Mutating a minibinder against PqiC

The target is the membrane integrity-associated transporter subunit PqiC from a Chthoniobacterales bacterium.

Target sequence: MWNKLLPLLLASLLAACGGAGDNYYRLSATAPASRGASASGLSVAIGPVTLPSYIDRAEIVFASGPNEFQIPSNALWIGSLQENIARTVASDLGHVLGSSNVRAGSEPGFKPRYRVALDFRQFHGISGQEAILELSWRIKDGASGASLSRHSASFREPIIGDGYEPLVAAESRLLGQAAAAIAASLR

Starting minibinder, 65 residues: SKEEKLEILDEIRRLHVKNMAELAKAAKKLPPEERKKVEKILKEINREFQPVMYSLMFEVAELED

Folding the sequences together gives this model.
Amino acid sequence: MWNKLLPLLLASLLAACGGAGDNYYRLSATAPASRGASASGLSVAIGPVTLPSYIDRAEIVFASGPNEFQIPSNALWIGSLQENIARTVASDLGHVLGSSNVRAGSEPGFKPRYRVALDFRQFHGISGQEAILELSWRIKDGASGASLSRHSASFREPIIGDGYEPLVAAESRLLGQAAAAIAASLR
Amino acid sequence: SKEEKLEILDEIRRLHVKNMAELAKAAKKLPPEERKKVEKILKEINREFQPVMYSLMFEVAELED
């Protein structure tokens, strides 16, 4: 009887290790389709994306006070945050411009008219309040790489609801606002 | 002036974001079904407001003094 309890206890511990709790999130494109304007011939590559170190991790970091951040062990980005951002901004910018030629990163054979490098200074949710984005972007000539212009902006989106999904939704809307501003700077 | 217009628009936008967050926080006191209905209304309001406000701010920023 006693000898059988030890294997059962060990099996229970192994099952508990594979339990639950981990949830994965991705950013989503939220920008509305272009109305009355078209830049369908415009080609853009989004990248590189530079993140401050405090958010450059797998966990979804959020602020719980003015000088306090939380790093939850069980709420994670699916893939890298940089890839999430580049893909989402490319999708939103394509939607805003009405262009099918906006892509994240470099691809063989893709020769964009512009490259847009993103430099994030802040990008996080504030628990129970809002998400904030502070960034700058550089517009570069696609062929030469020469810097053409530099812009900065900040955005805020309310967090509407509880948990990580509404926080990630608010962060997704921040990227949609940034994409609209990037589109305006390309005109 | 352009700077004065931008400051006013930014204040209105900040008030909107704060109000949406505070209303969502208050909605937590409701039962789950009613809370979801209120949250849906808040999301619809925000979806209509934010793009228009940022578009107006960018438009004003491009005006010449």

Every structure and every effect on binding described here is a computational prediction, not a measurement.

The first trial is K43F, in the binder's second helix, where the lysine rests against the target's loop residue I160. The predicted effect is strongly negative, and the starting design remains the incumbent, the best design so far. The mutant has no reliable placement on the target. A rigid ring may not fit where the lysine's flexible chain lies along I160.

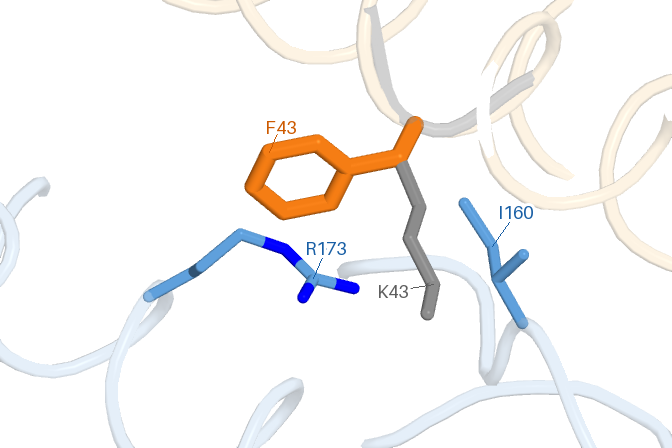
K43F, with the old side chain in gray, the new one in orange, and target residues I160 and R173 in blue. Each close-up shows one of several predicted models, with close polar atoms joined by dashes; the text goes by what most predictions agree on, which may be fewer bonds.

V17H changes a valine in the binder's first helix that nestles among the target's E130, R156, E157 and P158. It underperforms badly in silico and is dropped. No trustworthy complex emerges, plausibly because histidine is too large and polar for a spot that suits a compact hydrophobic group.

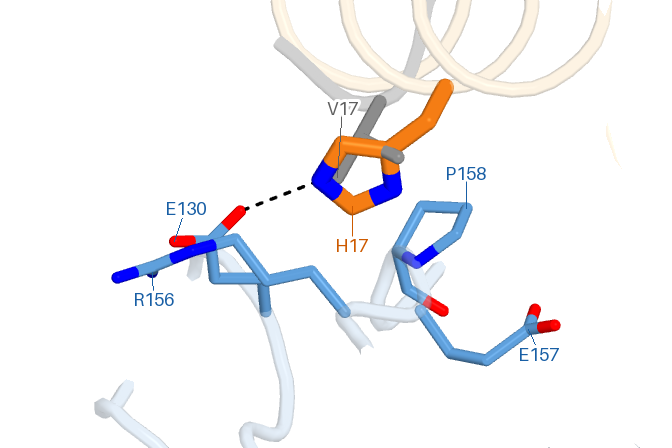
V17H beside target residues E130, R156, E157 and P158.

One turn along, M20K replaces a methionine lying against the target's P158. The mutation is predicted to weaken binding greatly, so the methionine stays. The binder's position becomes uncertain. Lysine has a similar reach, but probably pays a price for bringing a charge to a nonpolar contact.

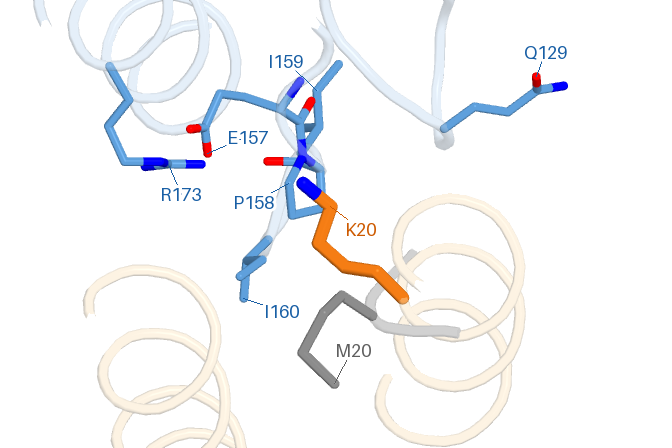
M20K, overlaid on the earlier design's pose, with target residues including P158, I159 and I160.

Q50P alters a second-helix glutamine that hydrogen bonds to the target's R156 backbone and to E157, which it also leans on. The modelled interface deteriorates sharply, and the incumbent stands. No dependable binding mode remains. Proline cannot make those hydrogen bonds, and placing it directly before the binder's P51 may also distort the helix.

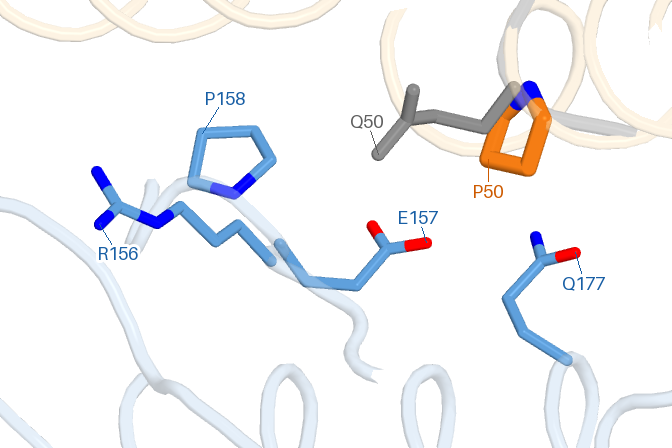
Q50P, overlaid on the earlier design's pose, with target residues R156, E157, P158 and Q177.

P51A swaps out that neighboring proline, which only grazes the target's Q177. The predicted effect is large and negative, so P51 is retained. The alanine finds no lasting contact. Meanwhile, binder Y54 loses its packing against target F155 and its hydrogen bond to the R156 backbone, and binder F58 leaves target A181. Alanine normally suits a helix better, but this proline may shape the helix so that later residues meet the target.

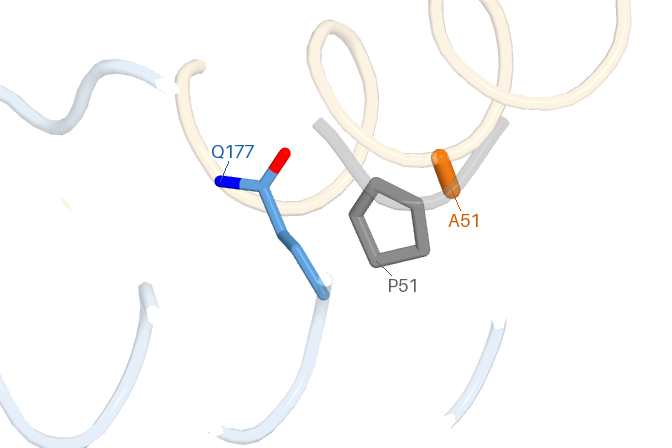
P51A near the target's Q177.

F58W enlarges a ring late in the second helix that sits against the target's F155 and A181. This variant falls far below the incumbent in silico and is discarded. It cannot be placed with confidence, which suggests that tryptophan is too bulky for the space between the target's strand and helix.

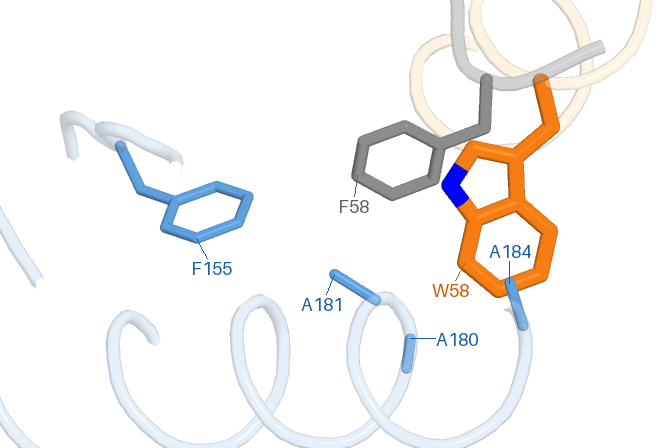
F58W, overlaid on the earlier design's pose, with target residues F155, A180, A181 and A184.

Q50N shortens the glutamine that hydrogen bonds to the target's E157 and R156 backbone. It is predicted to weaken binding and is not kept. Asparagine holds on to E157 but loses the backbone bond, and the binder shifts. Its R13 now meets target F155 and Q177, and its P51 meets target P32, while its V17, A21 and A24 part from E130, Q129 and I160, respectively. Together with Q50P, this suggests that the position needs both glutamine's amide and its length.

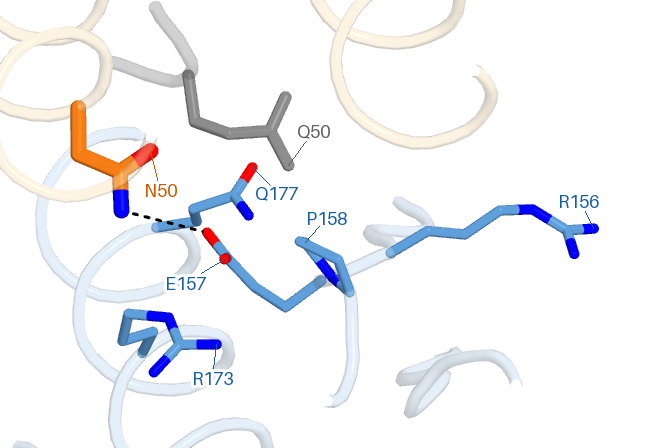
Q50N with target residues including R156, E157 and Q177.

E39S trims a second-helix glutamate that lies against the target's I160. The modelled interface deteriorates, leaving the incumbent in place. Serine only brushes I160, and binder V17, K28 and Y54 lose their respective packing on target E130, packing on D162 and backbone bond to R156. The shorter side chain probably gives the target's loop too little support.

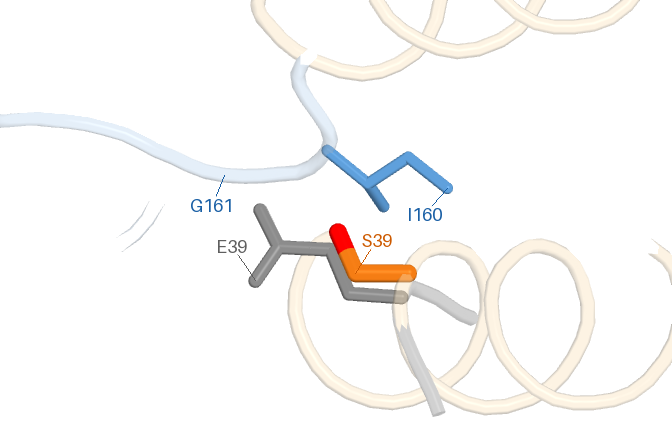
E39S beside the target's I160 and G161.

E39Y puts an aromatic ring in place of the same glutamate beside target I160. It outperforms the starting design in silico and becomes the incumbent. Tyrosine covers both I160 and G161. Binder R13 gains a hydrogen bond to the target's S154 backbone and binder R14 settles against target R156, although the salt bridge from binder R35 to target D162 is lost. A broad ring likely covers this loop better than glutamate or serine can, especially as glycine has no side chain in the way.

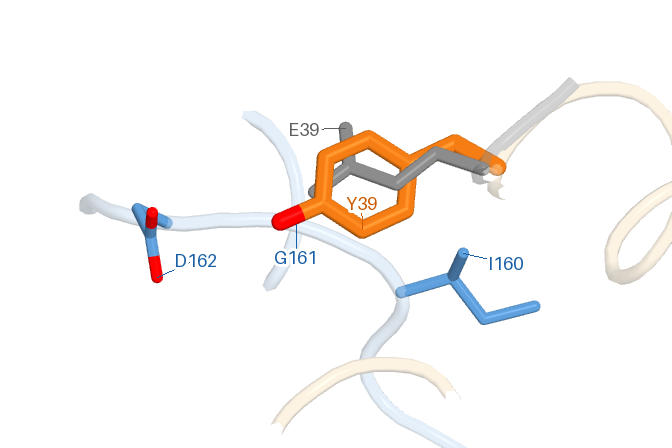
E39Y with target residues I160, G161 and D162.

With Y39 carried forward, P31S changes a proline in the loop between the binder's helices that has no stable contact with the target. The predicted effect is negative, and the proline stays. Serine makes no lasting contact either, yet binder R14, A24 and K28 lose their packing against target R156, I160 and D162, respectively. Proline's rigidity may help hold the first helix in position.

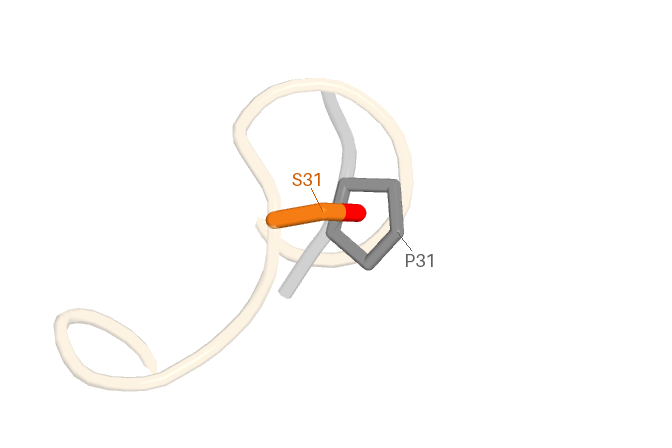
P31S, with no target residue close enough to draw.

V17W revisits the valine that, in this incumbent, touches the target's E130, R156 and P158. Binding is predicted to weaken severely, and the mutation is rejected. As with histidine, there is no reliable bound arrangement. Both results point to a site with little room for a ring.

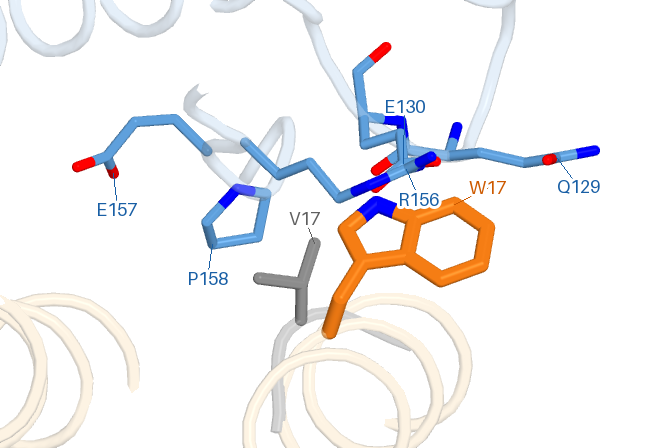
V17W, overlaid on the earlier design's pose, with target residues including E130, R156 and P158.

K43W replaces the lysine alongside the target's I160. The variant underperforms by a wide margin in silico, so K43 remains. Its placement is too uncertain to read contacts from. Since phenylalanine fares similarly, position 43 seems to need a slender or charged side chain, even though position 39 accepts a ring against the same target residue.

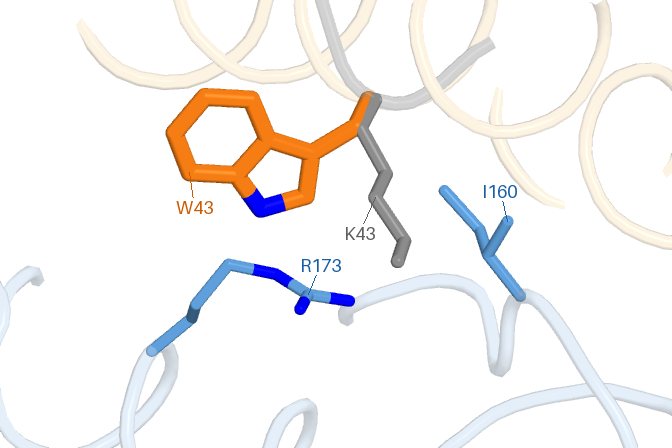
K43W near target residues I160 and R173.

Y54N changes a second-helix tyrosine that rests on the target's F155 and Q177 and, in the starting design, hydrogen bonds to the R156 backbone. The modelled interface improves, making E39Y + Y54N the incumbent. Asparagine still touches F155 and now hydrogen bonds to Q177, which also gains contact with binder Q50. A small amide may pair with the target's glutamine better than the ring does, while letting the helix settle closer.

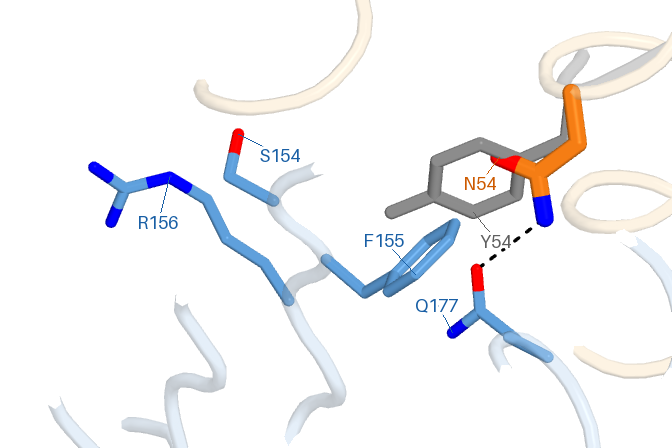
Y54N with target residues S154, F155, R156 and Q177.

E62G removes a side chain in the binder's C-terminal tail that has no persistent contact with the target. The mutation is predicted to strengthen binding and joins the incumbent. Glycine has no steady partner either, but binder F58 picks up contacts with target F155 and A180, and binder V17 regains target E157. Added flexibility or the loss of a negative charge may help the helix end settle, though the contacts do not establish the cause.

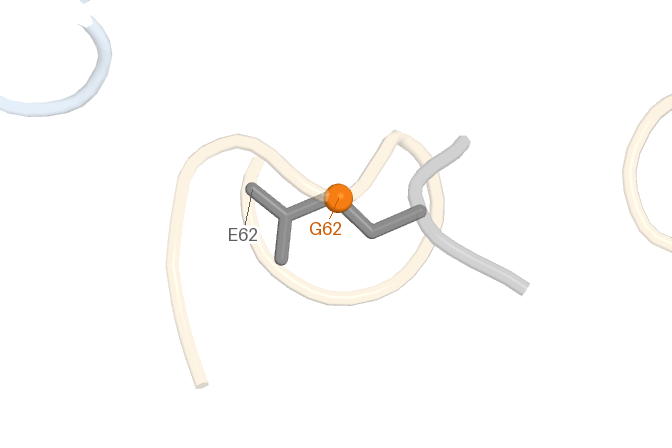
E62G, with no target residue near enough to show.

A24I enlarges a first-helix alanine that touches the target's I160. The predicted effect is strongly negative, and the alanine is kept. Isoleucine still meets I160, binder M20 now reaches it too, and binder Y39 gains packing and a hydrogen bond with target D162. However, binder V17 loses target E157, and binder K28 no longer lies against D162. These exchanges do not readily explain so large a drop, but the branched side chain may crowd the loop.

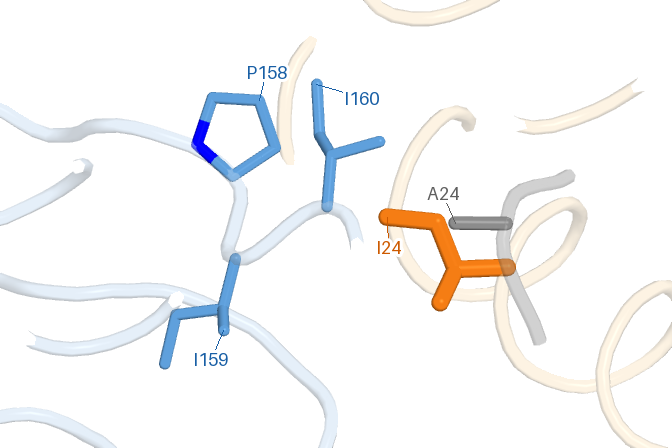
A24I beside target residues P158, I159 and I160.

The best design overall is E39Y + Y54N + E62G, which far outperforms the start in silico and has a confidently predicted interface.

Final sequence: SKEEKLEILDEIRRLHVKNMAELAKAAKKLPPEERKKVYKILKEINREFQPVMNSLMFEVAGLED

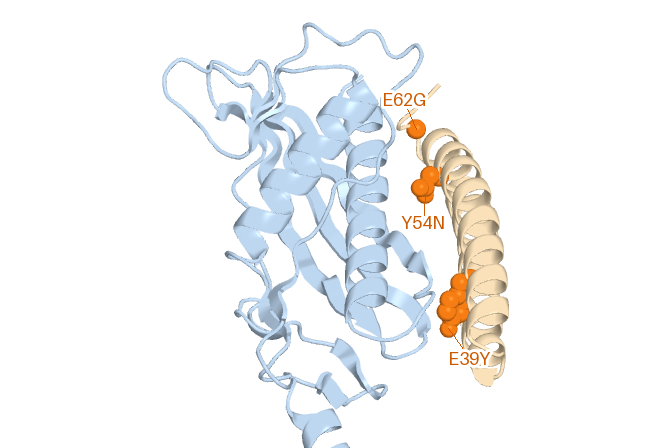
The final complex, with the target in pale blue, the binder in pale orange, and the mutations E39Y + Y54N + E62G as orange spheres.

The predictions favor a binder that follows the target's strand from S154 to P158 and surrounds I160 in the loop beyond. Along the strand, they favor a compact hydrophobic residue at binder position 17, a nonpolar chain at 20 against target P158, and a full-length glutamine at 50 to reach the target's R156 backbone. Binder R13 and N46 add hydrogen bonds to the target's S154 backbone and E157, although neither position is tested by mutation.

Around target I160, the preferred binder residues are a small alanine at 24, a broad tyrosine at 39 and a flexible lysine at 43, with binder K28 forming a salt bridge to target D162. Toward the target's helix, the predictions favor a small amide at binder position 54 to pair with target Q177, and phenylalanine at 58 against target F155, A180 and A181. Glycine is preferred to glutamate at 62, next to where binder L63 rests on target H151, A184 and S185.

The changes to avoid, by these predictions, are rings at binder positions 17 and 43, lysine at 20, extra bulk at 24 and 58, serine at 39, and asparagine or proline at 50. The binder's P31 and P51 are also best left alone: they make little or no contact with the target, yet replacing either worsens the modelled interface.